Target, the HVO-0163 N-terminal HTH domain-containing protein from Pyrobaculum (possibly one domain of it): MTGASILHYLRTCPGPHFRELVRELSLPVGTAQYWVTKLLQTREIYVVDLAQRPRYFPSGLDEVTAAAIYVVREARLRPSVVRQLATYVSREALRRAVAYPCVQRDLVDVFMELFWQL

Starting antibody Fv: VH: EVKLLESGPGLVAPSESLSITCTISGFSLTNFSVSWIRQPPGKGLEWLGVIWSDGNKAFNSLFKSRLSITRDNSKSQVFLEMDSLQTDDTAMYYCAKLALFRIINYWGQGTSVTVSS VL: EIVMTQSPKFMSTSIGDRVNITCKATQNIKGPVTWYQQKPGQSPQALIFLASQRFTGVPARFTGSGSGTDFTLTINNVKSEDLADYFCLQNRNGLMTFGSGTKLEIK

The site combines a helical face of the target (Glu63, Val64, Ala67, Tyr70, Val81, Gln84, Leu85, Tyr88) with a strand and loop running from Tyr46 to Gln52. VH CDR-H3 lies between them, CDR-H1 reaches target Tyr46 and Ser59, and VL meets the Val81 to Tyr88 helix and the loop. Numbering is sequential along each chain. All structures here are computed, so every effect on binding is a prediction, not a measurement. Each mutant is compared with the parent, the best design up to that point.

The first mutant combines VH N105Y and VL Q53E. VH Asn105 grazes target Asp49 and Leu50, while VL Gln53 rests on target Val81. The pair is predicted to bind far worse, and no reliable pose emerges. A bulky ring may crowd the loop, or a charge may sit poorly against valine, but the two effects cannot be separated.

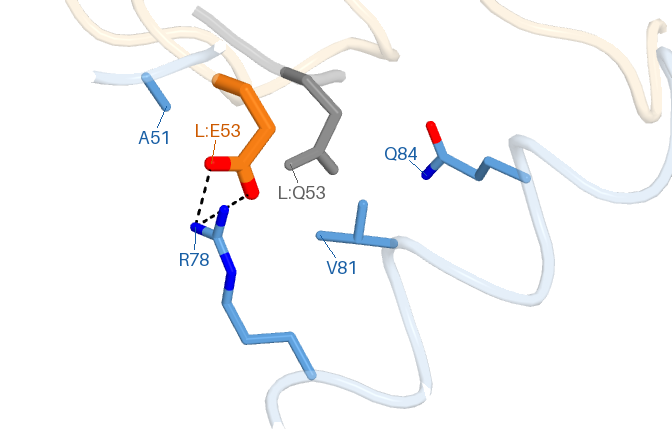
VL Q53E near Arg78, Val81 and Gln84, with the old side chain in gray, the new one in orange and target residues in blue. Throughout, dashed lines are the polar contacts of just the one model drawn; the description keeps to bonds found in a majority of the models.

In VH L100A with VL G31V, the leucine being replaced lies against target Val48, Glu63, Ala66, Ala67 and Tyr70, and the glycine backbone hydrogen-bonds to target Tyr88. Predicted affinity falls sharply, leaving the binding mode uncertain. Alanine probably leaves a hydrophobic hollow unfilled, and valine may resist a backbone shape that glycine adopts easily.

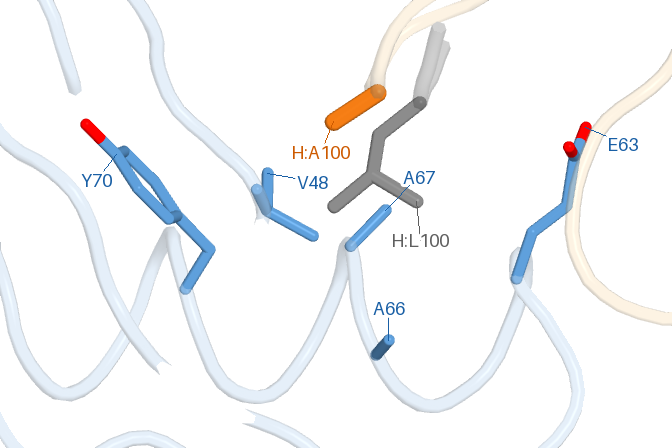
VH L100A among target Val48, Glu63, Ala67 and Tyr70.

VL S52P replaces a serine that hydrogen-bonds to target Gln84. This is predicted to be very damaging, and the Fv cannot be placed with confidence. Proline has neither a hydroxyl nor a backbone NH, and its ring may also distort CDR-L2.

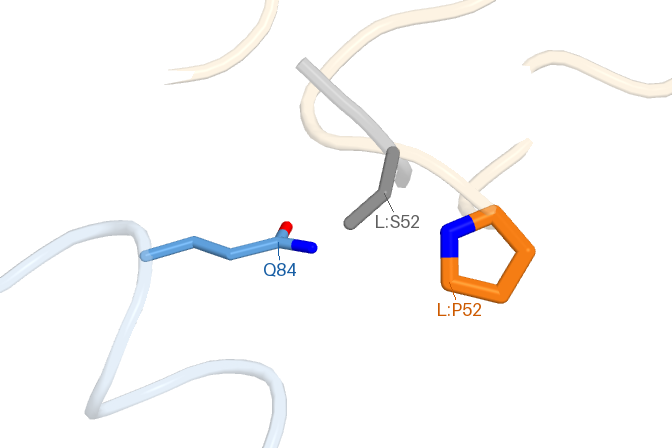
VL S52P beside target Gln84.

VH W52F/A99V alters a tryptophan that only brushes target Glu63 and an alanine that contacts target Leu50. The mutant is predicted to bind better and becomes the parent. VH Phe52 makes no lasting contact, whereas Val99 reaches both target Val48 and Leu50; VH Phe101 loses its own contact with Leu50. A slightly larger aliphatic group plausibly suits this nonpolar patch, though shrinking the tryptophan may contribute too.

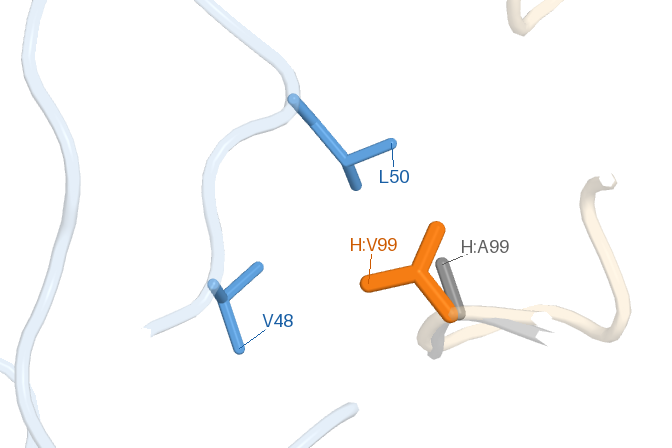
VH A99V next to target Val48 and Leu50.

Next, VH F27Y/S28A changes two neighbors of target Arg43, which the phenylalanine scarcely meets and the serine leans on. Predicted affinity drops steeply, with no dependable model of the complex. Such light contacts do not explain the loss, which might instead reflect a disturbed CDR-H1 conformation.

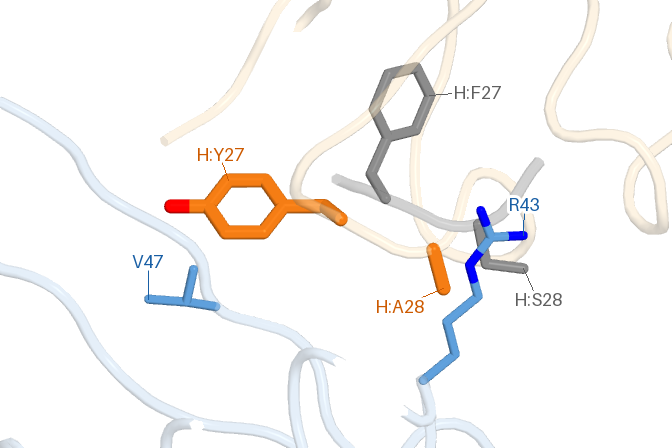
VH F27Y/S28A near target Arg43 and Val47.

VH F101L exchanges a ring that sits against target Ala67, Tyr70, Val71 and Tyr88. The substitution is predicted to be advantageous and is carried forward. Leu101 lies on a different stretch of the helix, at target Glu63, Val64 and Ala67. Around it, VH Ser53 gains contact with target Glu63, VH Arg102 with Tyr88, and VH Leu100 with Leu50 in place of Val48 and Ala66. VH Asn31 gives up a hydrogen bond to target Ser59. The smaller, more flexible side chain seems to let CDR-H3 settle into a better overall fit.

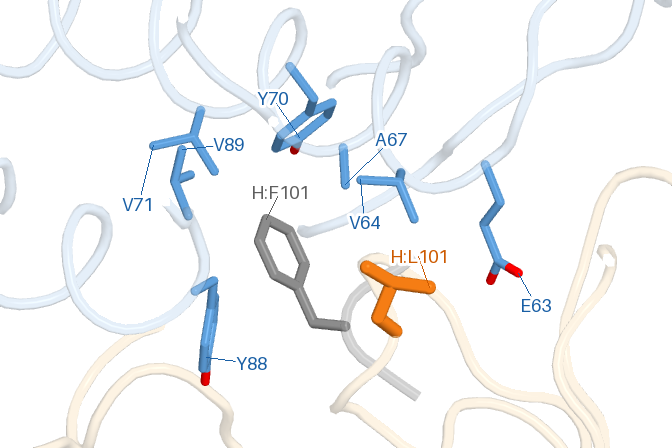
VH F101L with target Glu63, Val64, Ala67, Tyr70 and Tyr88.

VH L100A/L101V shortens both leucines, the first now touching target Leu50, Ala67, Tyr70 and Tyr88 and the second Glu63, Val64 and Ala67. The mutant is predicted to bind much worse and finds no convincing pose. The shorter side chains likely fail to reach the helix. Both mutants containing L100A fare badly, although each carries another substitution.

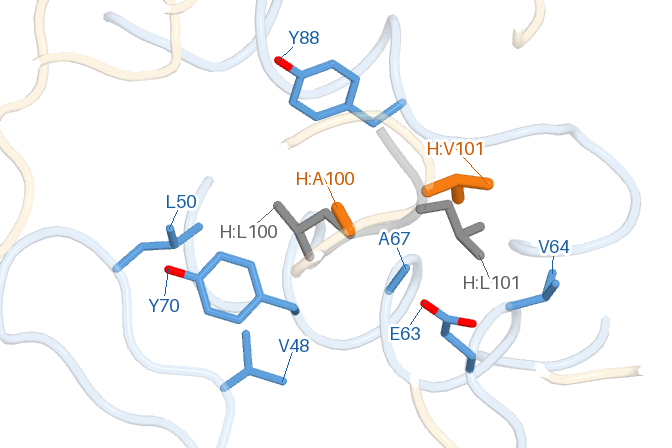
VH L100A/L101V laid onto the parent's pose, near target Leu50, Val64, Ala67 and Tyr70.

VH F32L is paired with VL T56V. The phenylalanine covers target Tyr46 and Val48, and the threonine nestles against target Gln52, hydrogen-bonding to its backbone. Predicted affinity falls a long way, and the docking becomes unreliable. Valine matches threonine in shape but lacks its hydroxyl, while leucine gives up a flat aromatic face; either loss could be responsible.

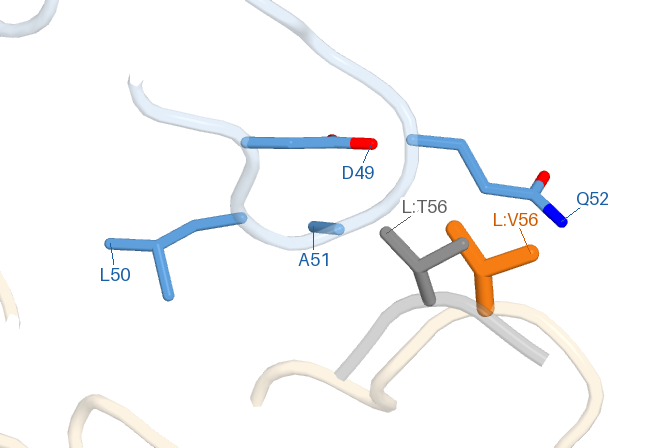
VL T56V superposed on the parent's pose, by target Asp49 to Gln52.

Another mutant joins VH N31H to VL L50V. The asparagine contacts target Tyr46 and hydrogen-bonds to the Ser59 backbone, and the leucine lies along target Gln84, Leu85 and Tyr88. Predicted affinity rises, making this the new parent. VH His31 keeps both interactions and also presses against Ser59. VL Val50 retains Gln84 and Leu85 but releases Tyr88, which VL Pro32 now meets. VL Gln53 picks up target Val81, while VH Val99 and Leu100 lose target Leu50. Histidine may add surface while still hydrogen-bonding, and valine may let VL sit closer, but neither is tested alone.

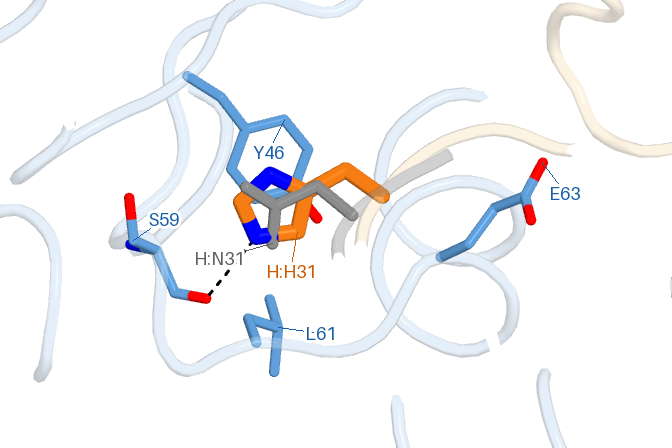
VH N31H near target Tyr46 and Ser59.

VH G26A adds a methyl group at a position with no persistent target contact. It is predicted to be highly damaging. Ala26 also stays clear of the target, while VH Asn105 gains a hydrogen bond to the target Asp49 backbone and VL Phe55 meets target Ala51. These contacts do not account for the result; CDR-H1 may need glycine's backbone freedom here.

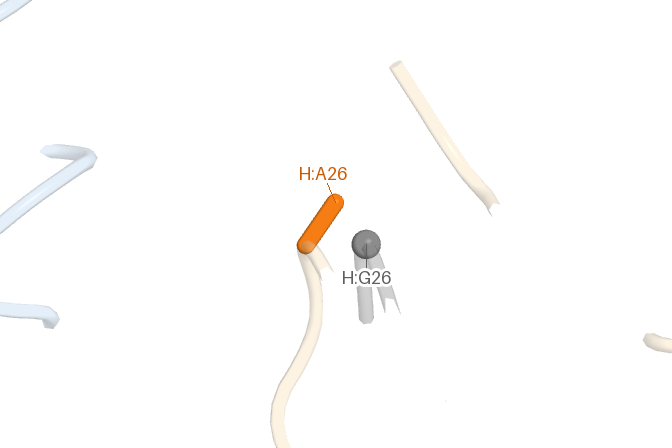
VH G26A, with no target residue close enough to be drawn.

VL F49W enlarges a framework ring that rests on target Leu50 and Ala51. The substitution is predicted to be tolerated, with essentially no change, so the parent stays. Trp49 keeps those contacts and extends to target Leu85. VH Val99 regains target Leu50 and the VH Ser53 backbone bonds to Glu63, but VL Thr56 no longer lies against Gln52. There appears to be room for the indole, with gains and losses roughly canceling.

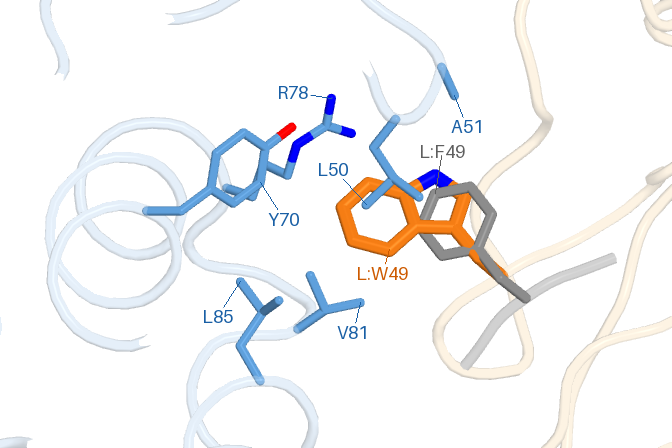
VL F49W among target Leu50, Ala51 and Leu85.

VH I103V with VL V50L trims an isoleucine that touches target Leu50 and Tyr88, and restores leucine where valine meets target Gln84 and Leu85. This mutant is predicted to bind far worse. The pose shifts, VH Val103 loses steady contact, and VL Leu50 only skims target Tyr88. Since earlier parents accommodate that leucine, the shortened isoleucine is a plausible cause, though it is not isolated.

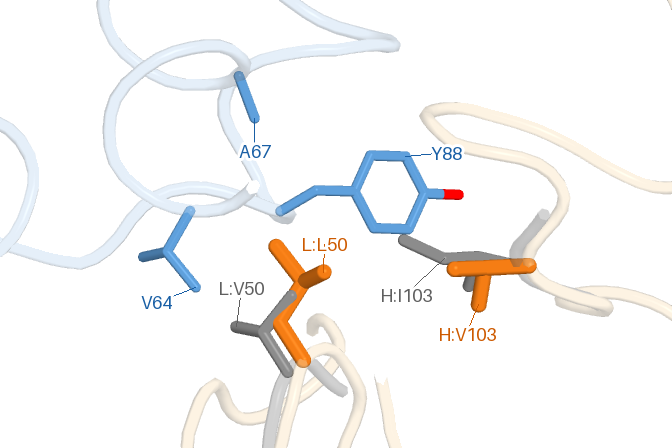
VL V50L and VH I103V, with the parent laid onto the new pose, near target Val64, Ala67 and Tyr88.

VH S53K replaces a serine that sits against target Glu63 and hydrogen-bonds to it. Predicted affinity plunges, and no trustworthy pose remains. Lysine complements glutamate in charge, but it is probably too long for a space where a small hydroxyl already reaches its partner.

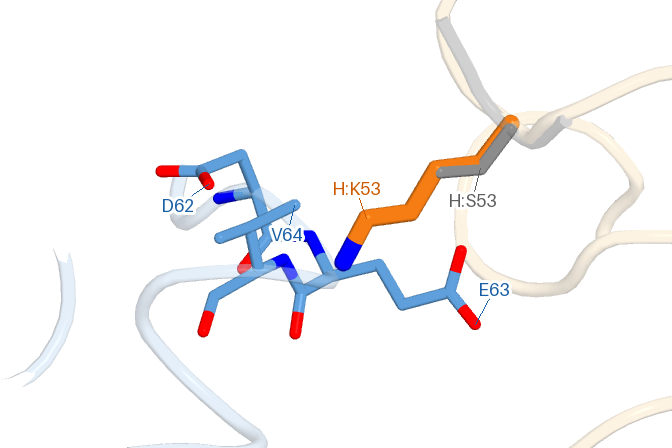
VH S53K placed on the parent's pose, beside target Asp62, Glu63 and Val64.

In VH S28E/R102T, the serine is by now only lightly touching target Arg43, and the arginine lies against target Tyr88. The mutant is predicted to bind worse. VH Glu28 forms a salt bridge with Arg43, and Thr102 still meets Tyr88. The backbones of VL Val50 and Asn91 gain hydrogen bonds to target Gln84 and Tyr88, respectively, but VH Ile103 loses Tyr88. Polar bonds must pay for shedding water, and these may not make up for poorer packing around the tyrosine.

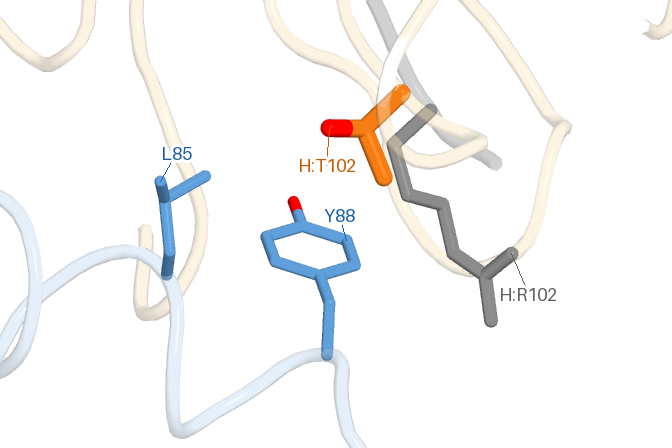
VH R102T near target Leu85 and Tyr88.

VH L101D with VL F49Y changes the leucine on target Glu63, Val64 and Ala67 and the phenylalanine on target Leu50 and Ala51. Together they are predicted to be severely damaging, and the complex cannot be modeled with any certainty. Aspartate would put a negative charge on nonpolar surface beside Glu63, a likely penalty, though the tyrosine hydroxyl may also be unwelcome.

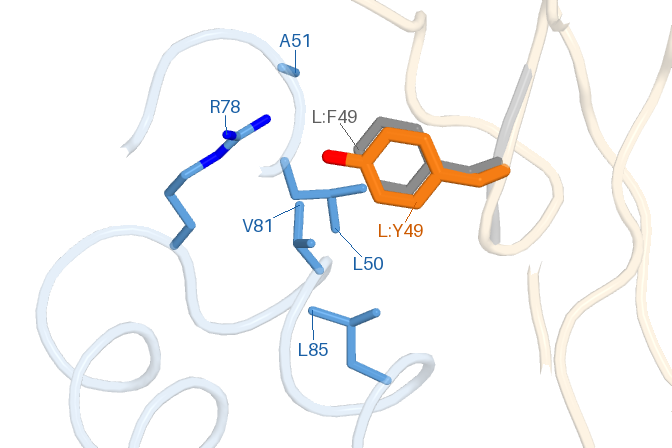
VL F49Y overlaid on the parent's pose, near target Leu50, Ala51 and Leu85.

The best design carries VH N31H/W52F/A99V/F101L and VL L50V. It has a confidently modeled interface and is predicted to bind far better than the starting Fv.

Its sequence is: VH: EVKLLESGPGLVAPSESLSITCTISGFSLTHFSVSWIRQPPGKGLEWLGVIFSDGNKAFNSLFKSRLSITRDNSKSQVFLEMDSLQTDDTAMYYCAKLVLLRIINYWGQGTSVTVSS VL: EIVMTQSPKFMSTSIGDRVNITCKATQNIKGPVTWYQQKPGQSPQALIFVASQRFTGVPARFTGSGSGTDFTLTINNVKSEDLADYFCLQNRNGLMTFGSGTKLEIK

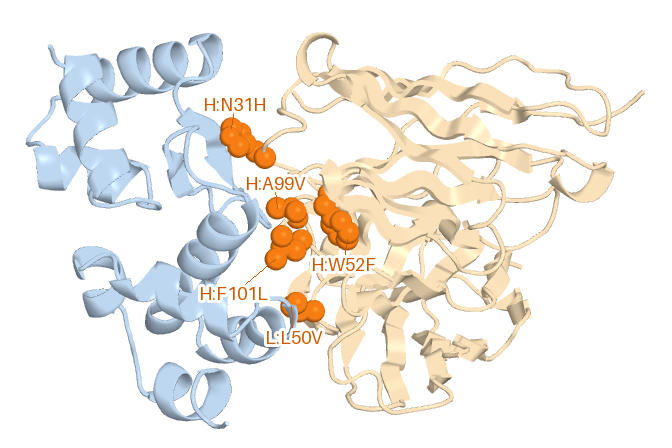
The final complex, with the target pale blue, the binder pale orange and side chains that differ from the start as orange spheres.

For this target, the predictions favor an aliphatic CDR-H3 center: VH Leu100 on target Ala67 and Tyr70, VH Leu101 on Glu63, Val64 and Ala67, and VH Ile103 between Leu50 and Tyr88, with VH Arg102 alongside that tyrosine. Leucine over phenylalanine at VH 101 is the one predicted gain traced to a single substitution. On the flanks, the favored design sets VH His31 and Phe32 against target Tyr46, a compact VL Val50 against Gln84 and Leu85, and an aromatic at VL 49, phenylalanine or tryptophan, against Leu50 and Ala51. Small hydroxyl-bearing residues serve the polar spots, with VH Ser33 and Ser53 at target Glu63 and VL Thr56 at the Gln52 backbone.

The predictions argue against lysine at VH 53, proline at VL 52 and alanine in place of VH Gly26. Less directly, because these changes come in pairs, they also disfavor shortening the CDR-H3 aliphatic residues or putting an acid among them. An extra salt bridge or hydrogen bond does not by itself ensure higher predicted affinity.